Scientist: The target is a filamentous hemagglutinin family N-terminal domain-containing protein from Actinomycetes: MFAPVDSAFAKIDAATIEKLKTDDALLTKILTYHVVPGQISPDKIAGDQKSVQTGTVKVTGSGNVIKVNDANVICGGVKTANATVYLIDSVLMPA

The starting antibody Fv, numbered sequentially along each chain, is: VH: EVQLVESGGGLVQPGGSLRLSCAASGYTDILYLMNWVRQAPGKGLEWMGWISALLGLTIYADSVKGRFTFSLDTSKSTAYLQMNSLRAEDTAVYYCARRDILPTRFYWGQGTLVTVSS VL: DIQMTQSPSSLSASVGDRVTITCKASQNVSNYLAWYQQKPGKAPKALIYSASSLQSGVPYRFSGSGSGTDFTLTISSLQPEDFATYYCQQLRRAPRTFGQGTKVEIK

The predicted pose of the binder on its target:
């Protein structure tokens, strides 16, 4: 799961924010684009990953410099009971 | 299963303020919308807005915009509703209602009564 | 805003009856519709999401159908615990409006 930090939200334009608030289909698409099925460890996350929304997220880099599409991973591979969570500095938007 | 418990309701004078809490227990993640819904005595349900845990986005119904504020404390699994400039027409039972996205599930708290009266 | 109109506003029925409640949206909401049950003095309880999907723990006598603007909640054989007020809610666009409710009473 890719979880945007609070500052990532400030990077989205006002028109897109308004659409996310008012259009549930778009909102759900964006939320599910942040989820990749399974618990994927940092050593296996690189490459093209298919989201639950069905769009692909591209994970590049290794070690301390990892990107998901254009977003930087700030803190990655945090295991929870149900997910491996990667904190990112931008909100992911499907094409 | 998620269980929701609201608290903080009571009697308040017009123009006053009150903060409601909605504590969640059980299995939770951050892929949900926390809605606030109210019901005036003898009336139907009124959607007041939601806050997204993942995105931190909020939306408010026009009837409460500018007077009410939603927030989350994810470390405490608790949602808050700050109500300011209260009016008599705000008298209602206030519910938190959680919509999980994957899988889709709906959970309601038991409600807390807010009475705005002189 | 999308207005949700329920019919009827109230009905009387006997245990064992088949009950049908309708909900009409003023605009297309696709399948973004939920049904809730509320007993007097109690919180609402979700029955149906996505127009026709039964929430876990809800008895199979409840079913939902429809898409777009016209939706139906059906109780195939009414039980004593089913006497309540039922609400639909559209979730397609904010504000996420509720119907005005349908009260199901004992005959």
């Amino acid at each position: 799961m890719f979880a945007p930090v609070d500052s990532a939200f400030a990077k989205i334009d006002a028109a897109t924010i308004e659409k996310l608030k008012t259009d549930d289909a778009l909102l759900t698409k964006i939320l599910t684009y942040h989820v990749v099925p399974g618990q994927i460890s940092p050593d296996k996350i690189a490459g093209d990953q298919k989201s639950v929304q069905t769009g692909t997220v591209k994970v590049t880099g290794s070690g301390n410099v990892i990107k998901v599409n254009d977003a930087n991973v700030i803190c990655g591979g945090v295991k929870t009971a149900n997910a491996t969570v990667y904190l990112i500095d931008s909100v992911l938007m499907p094409a | 299963e998620v269980q929701l418990v609201e608290s903080g309701g009571g009697l308040v004078q017009p123009g006053g303020s009150l903060r409601l809490s909605c504590a969640a227990s059980g299995y939770t993640d951050i892929l949900y919308l926390m809605n606030w819904v109210r019901q005036a005595p003898g009336k139907g349900l009124e959607w007041m807005g939601w806050i997204s845990a993942l995105l931190g986005l909020t939306i408010y119904a026009d009837s409460v915009k500018g007077r009410f504020t939603f927030s989350l404390d994810t470390s405490k699994s608790t949602a808050y509703l700050q109500m300011n400039s209260l009016r008599a027409e705000d008298t209602a039972v206030y519910y938190c209602a959680r919509r999980d996205i994957l899988p889709t599930r709906f959970y309601w708290g038991q409600g807390t009564l807010v009475t705005v009266s002189s | 805003d999308i207005q949700m109109t329920q019919s009827p506003s109230s009905l009387s029925a006997s245990v064992g009856d088949r009950v049908t409640i309708t909900c009409k949206a003023s605009q297309n909401v696709s399948n973004y519709l939920a049904w809730y049950q509320q007993k007097p003095g109690k919180a609402p309880k979700a029955l149906i999401y996505s127009a026709s999907s039964l929430q876990s723990g809800v008895p199979y006598r409840f079913s939902g159908s429809g898409s777009g603007t016209d939706f139906t909640l059906t109780i195939s054989s009414l039980q004593p615990e089913d006497f309540a007020t039922y609400y639909c809610q559209q979730l397609r666009r904010a504000p996420r409006t509720f119907g005005q409710g349908t009260k199901v009473e004992i005959k």

Colleague: Every structure and every effect on binding here is a computed prediction, not a measurement.

Scientist: What do heavy L55F and T58I do, in CDR-H2?

Colleague: Together they are predicted to be beneficial, making this variant the current lead. L55 rests against target P4 and L31; F55 also reaches target F9, L27, I30 and H34. The ring plausibly fills this largely hydrophobic patch better, although heavy L54 and I101 give up some packing. Position 58 keeps its backbone hydrogen bond to target K21, and the pairing leaves individual contributions unresolved.

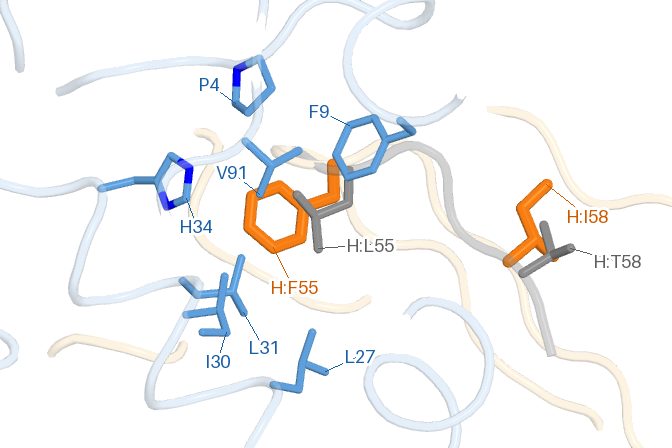
Heavy L55F and T58I near target F9, L27, L31 and H34, with old side chains gray, new ones orange and target residues blue. Throughout, dashed lines are the polar contacts of just the one model drawn; only those that persist from model to model count as bonds in the text.

Scientist: How about heavy D29N with L102P?

Colleague: That pair is predicted to be deleterious. In CDR-H3, L102 packs against target T32 and V52, whereas proline only grazes T32. Position 29 loses a marginal contact with target N82. Proline's shorter reach may matter, even though heavy I101 picks up target T28.

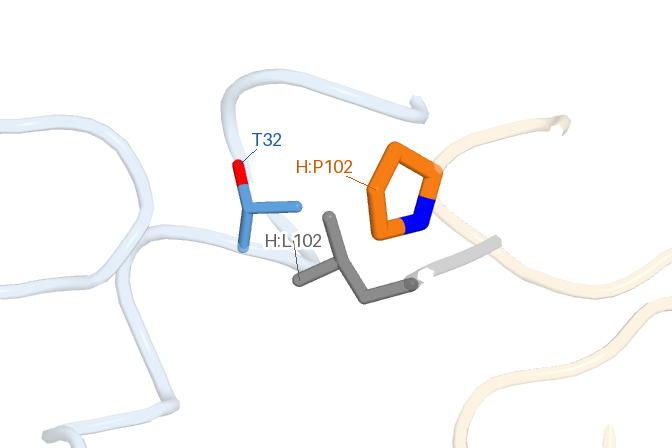
Heavy L102P beside target T32, with the old binder laid onto the new pose.

Scientist: And heavy Y27H with I58L?

Colleague: The prediction is deleterious. In CDR-H1, tyrosine leans on target N82, while histidine finds no steady partner. L58 also lacks the backbone hydrogen bond to target K21. Either loss could be responsible.

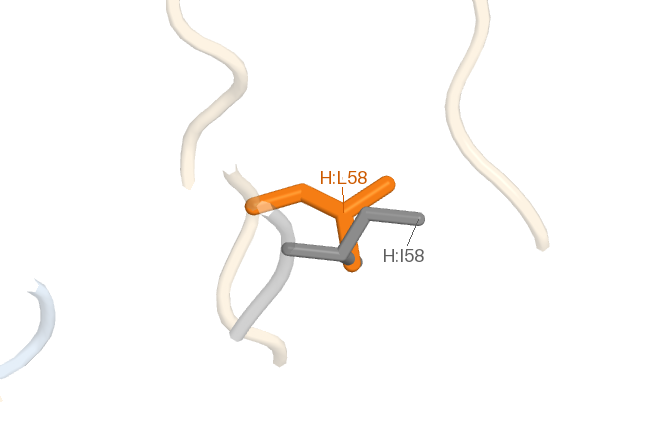
Heavy I58L, with no target residue close enough to draw.

Scientist: What happens with light Y32W, in CDR-L1?

Colleague: It is predicted to be deleterious. Tryptophan keeps tyrosine's packing against target D24 and A25 and adds T28. The contacts don't explain the setback, but they do show that touching more target need not help.

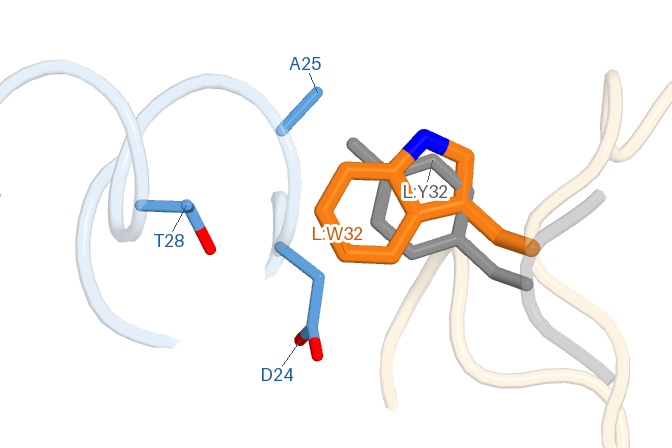
Light Y32W beside target D24, A25 and T28.

Scientist: Suppose we combine heavy W50E and light A94Q.

Colleague: That is predicted to be strongly deleterious. W50 lies against target K21 and L27, while glutamate scarcely reaches L27. In CDR-L3, Q94 trades alanine's packing and backbone hydrogen bond with target T22 for packing on K21. Heavy I58 loses its bond to K21, and light R93 its salt bridge to target D23. Both chains seem to loosen around this helix end.

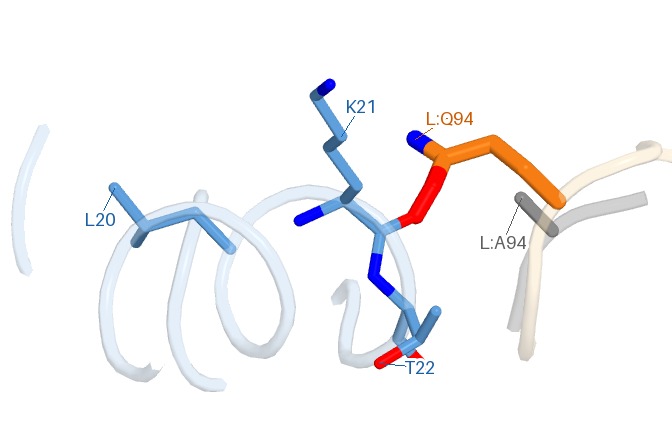
Light A94Q near target L20, K21 and T22.

Scientist: What about light A94S alone?

Colleague: This replacement is predicted to be beneficial and joins the current lead. Serine preserves alanine's contacts with target T22 and adds a hydrogen bond to the backbone of target K21. Its hydroxyl probably supplies a polar partner while taking little extra room.

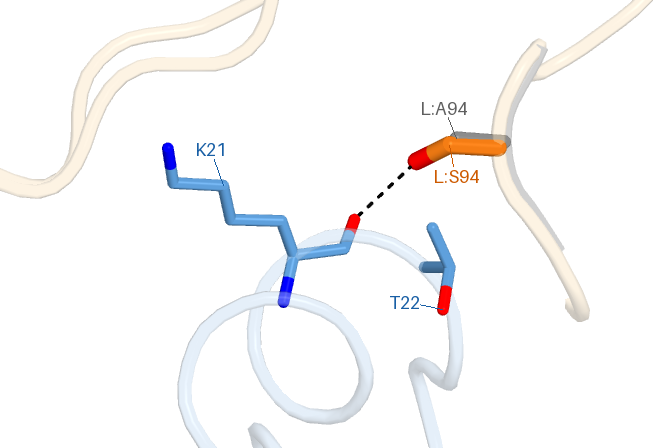
Light A94S beside target K21 and T22.

Scientist: How do heavy I30L and light L91I fare?

Colleague: They are predicted to be beneficial, and both enter the current lead. Heavy position 30 still packs against target M1, and light 91 still only brushes target D24. Heavy I101 regains target L31, while light S94 loses its packing on target T22. A subtle adjustment of fit is possible, but the contacts single out neither replacement.

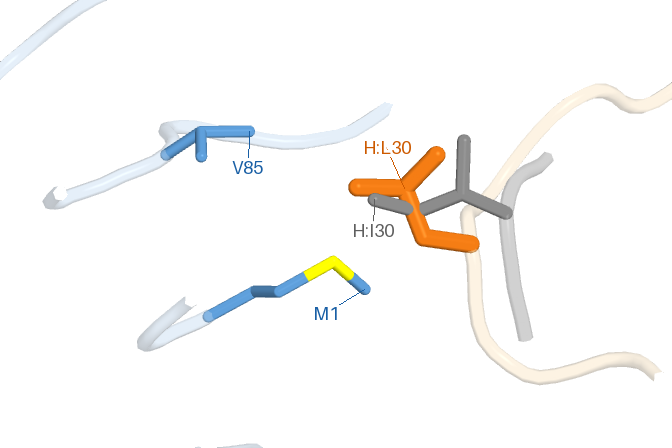
Heavy I30L near target M1 and V85.

Scientist: What if heavy F55L and I58T restore those starting residues?

Colleague: The reversal is predicted to be deleterious. Leucine holds target P4, F9 and L31 but lets go of L27, I30 and H34. Threonine keeps the backbone bond to target K21, so the contacts point toward position 55.

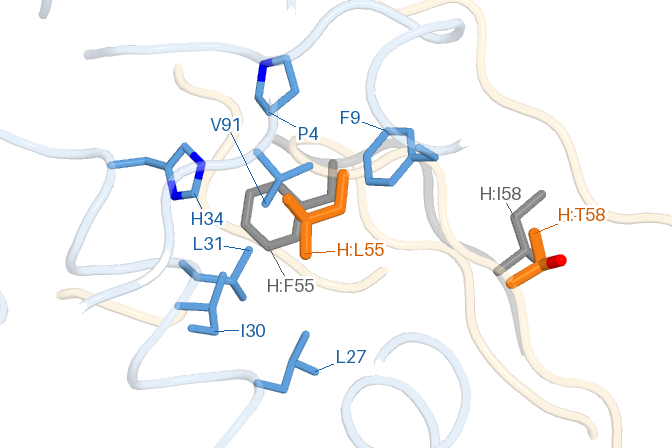
Heavy F55L and I58T near target P4, F9, L27, I30, L31 and H34.

Scientist: And heavy I58V with light S94R?

Colleague: A strongly deleterious effect is predicted. Arginine forms a salt bridge with target E18 and packs on T22, but sacrifices serine's hydrogen bonds to target K21 and T22. V58 loses its own bond to K21, and heavy I101 slips off target T28 and L31. The new charge pair apparently cannot compensate.

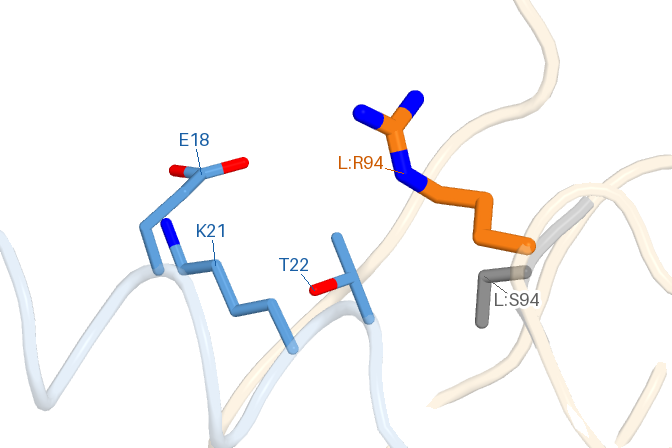
Light S94R near target E18, K21 and T22.

Scientist: What comes of heavy Y27Q with L33R, both in CDR-H1?

Colleague: They are predicted to be strongly deleterious. Both retain their packing, on target N82 and L27 respectively. Q27 adds a hydrogen bond to N82, and R33 adds one to target T28 plus a salt bridge to target D24. However, heavy L54 loses target M1, and heavy L102 loses target T32. Burying a charge beside hydrophobic residues may cost more than those bonds return, though this pair cannot establish that.

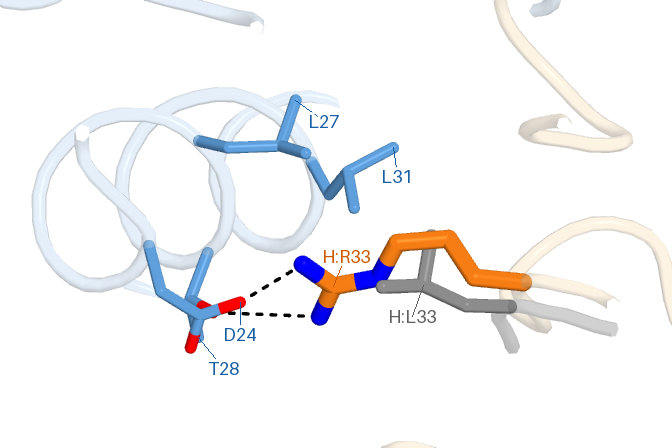
Heavy L33R among target D24, L27, T28 and L31.

Scientist: What does heavy F55L do by itself?

Colleague: On its own it is predicted to be deleterious. Contacts with target L27, I30 and H34 disappear again, now with heavy I58 unchanged. That isolates a preference for phenylalanine over leucine, probably because the ring spans more of the patch.

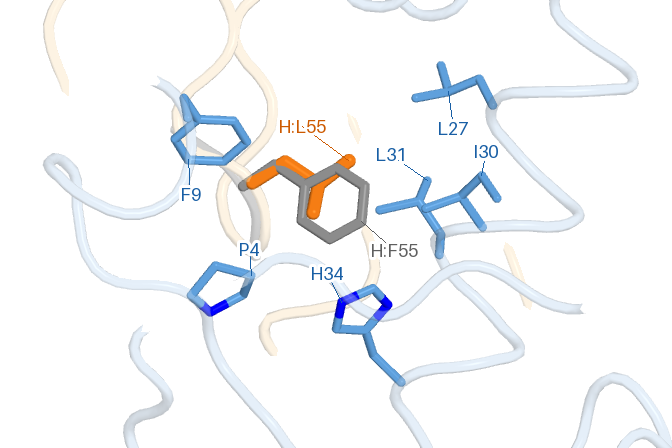
Heavy F55L among target P4, F9, L27, I30, L31 and H34.

Scientist: And heavy F55S?

Colleague: Serine there is predicted to be strongly deleterious. Of the ring's partners only target F9 remains, and heavy L102 also loses target T32. The progression from phenylalanine through leucine to serine suggests that this site rewards hydrophobic bulk.

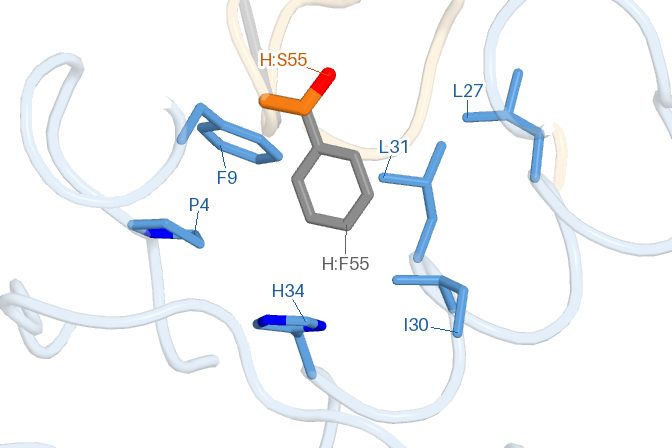
Heavy F55S among target P4, F9, L27, I30, L31 and H34.

Scientist: How about heavy D29I with light S94Q?

Colleague: The prediction is strongly deleterious. Heavy position 29 goes from no steady contact to skimming target N82. Glutamine packs on target T22 but lacks serine's hydrogen bonds to K21 and T22. Packing also lapses between light R96 and target D24, and between heavy I101 and target L31. Long side chains at light 94 seem to disturb the backbone pairing, although each comes with another replacement.

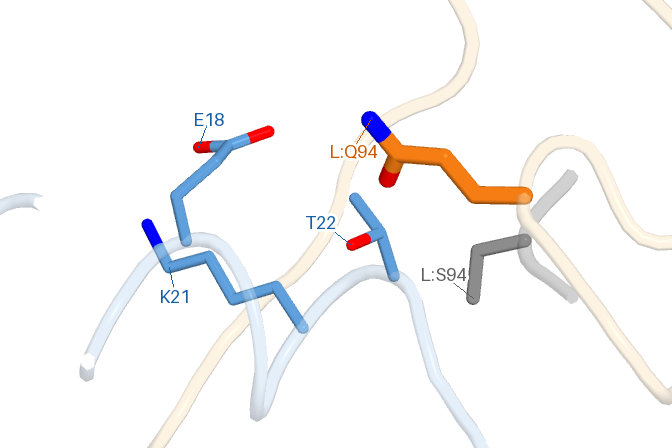
Light S94Q near target E18, K21 and T22.

Scientist: What about heavy L30I with I58D?

Colleague: This variant is predicted to be deleterious. Position 30 keeps target M1, and position 58 keeps its backbone bond to target K21. Heavy I101 loses target L31, a contact that returned when heavy L30 arrived, but the cause remains unclear.

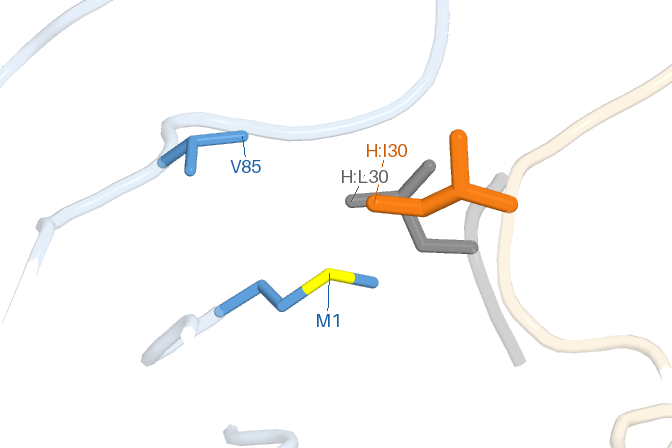
Heavy L30I near target M1 and V85.

Scientist: And heavy T28S with L57R?

Colleague: Together they are predicted to be strongly deleterious. Position 28 barely reaches target N82 either way. In CDR-H2, L57 nestles against target F9, I17 and L20, while arginine keeps only F9. Target K21 also loses its contacts with heavy W50, heavy I58 and light S94. A long, charged side chain probably suits this hydrophobic spot poorly and unsettles its neighbors.

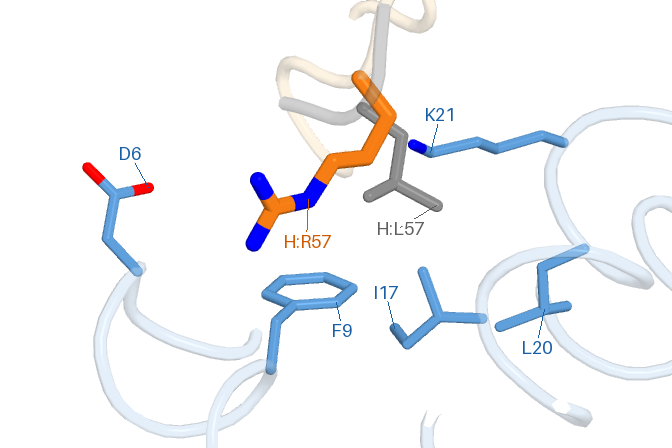
Heavy L57R near target D6, F9, I17, L20 and K21.

Scientist: What do heavy F55Q and I58E do?

Colleague: They are predicted to be strongly deleterious. Glutamine abandons the ring's patch except for a glancing contact with target F9, while E58 retains the backbone bond to target K21. Heavy L31 takes over target M1 from heavy L54, and heavy I101 loses target T28. The result fits a need for nonpolar bulk at 55, though glutamate may contribute.

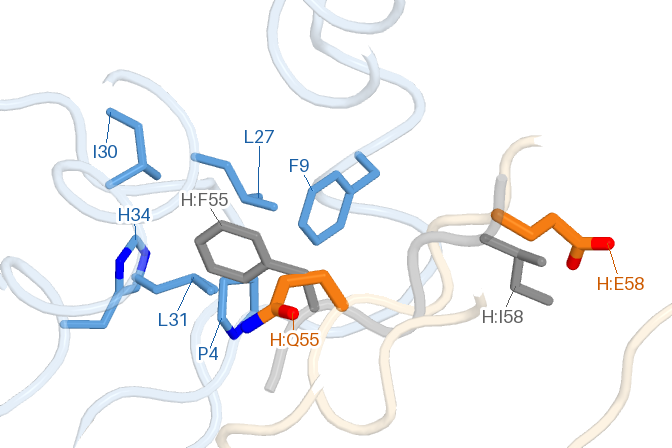
Heavy F55Q and I58E near target P4, F9, L27, I30, L31 and H34.

Scientist: Which design comes out best overall?

Colleague: The current lead, carrying heavy I30L, L55F and T58I with light L91I and A94S. It is predicted to bind far better than the start, with a confidently modelled interface. Its sequence is: VH: EVQLVESGGGLVQPGGSLRLSCAASGYTDLLYLMNWVRQAPGKGLEWMGWISALFGLIIYADSVKGRFTFSLDTSKSTAYLQMNSLRAEDTAVYYCARRDILPTRFYWGQGTLVTVSS VL: DIQMTQSPSSLSASVGDRVTITCKASQNVSNYLAWYQQKPGKAPKALIYSASSLQSGVPYRFSGSGSGTDFTLTISSLQPEDFATYYCQQIRRSPRTFGQGTKVEIK

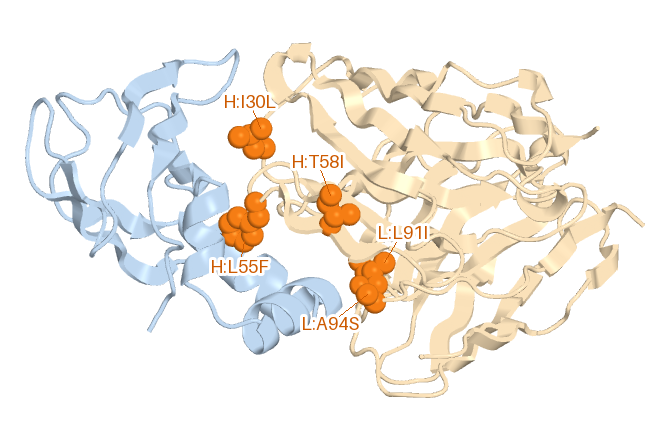
The whole final complex, with the target pale blue, the binder pale orange and side chains that differ from the start as orange spheres.

Scientist: So what does this target want from a binder?

Colleague: The predictions favor hydrophobic coverage of its helices, with polar anchors alongside. The clearest preferences are phenylalanine at heavy 55, against the patch around target F9, L27 and L31, and a small hydrogen-bonding serine at light 94, beside target K21 and T22. Light 32 prefers tyrosine to tryptophan.

Paired replacements give less certain support for aromatics at heavy 27 and 50, leucines at heavy 30, 33, 57 and 102, and isoleucine at heavy 58, whose backbone holds target K21. Heavy R99 and light R92 and R96 supply salt bridges to target D23 and D24, though no variant changes them.

The predictions disfavor smaller or polar residues at heavy 55, charges in the hydrophobic contacts, and long side chains at light 94. They also caution against adding a salt bridge at the expense of existing packing or backbone hydrogen bonds.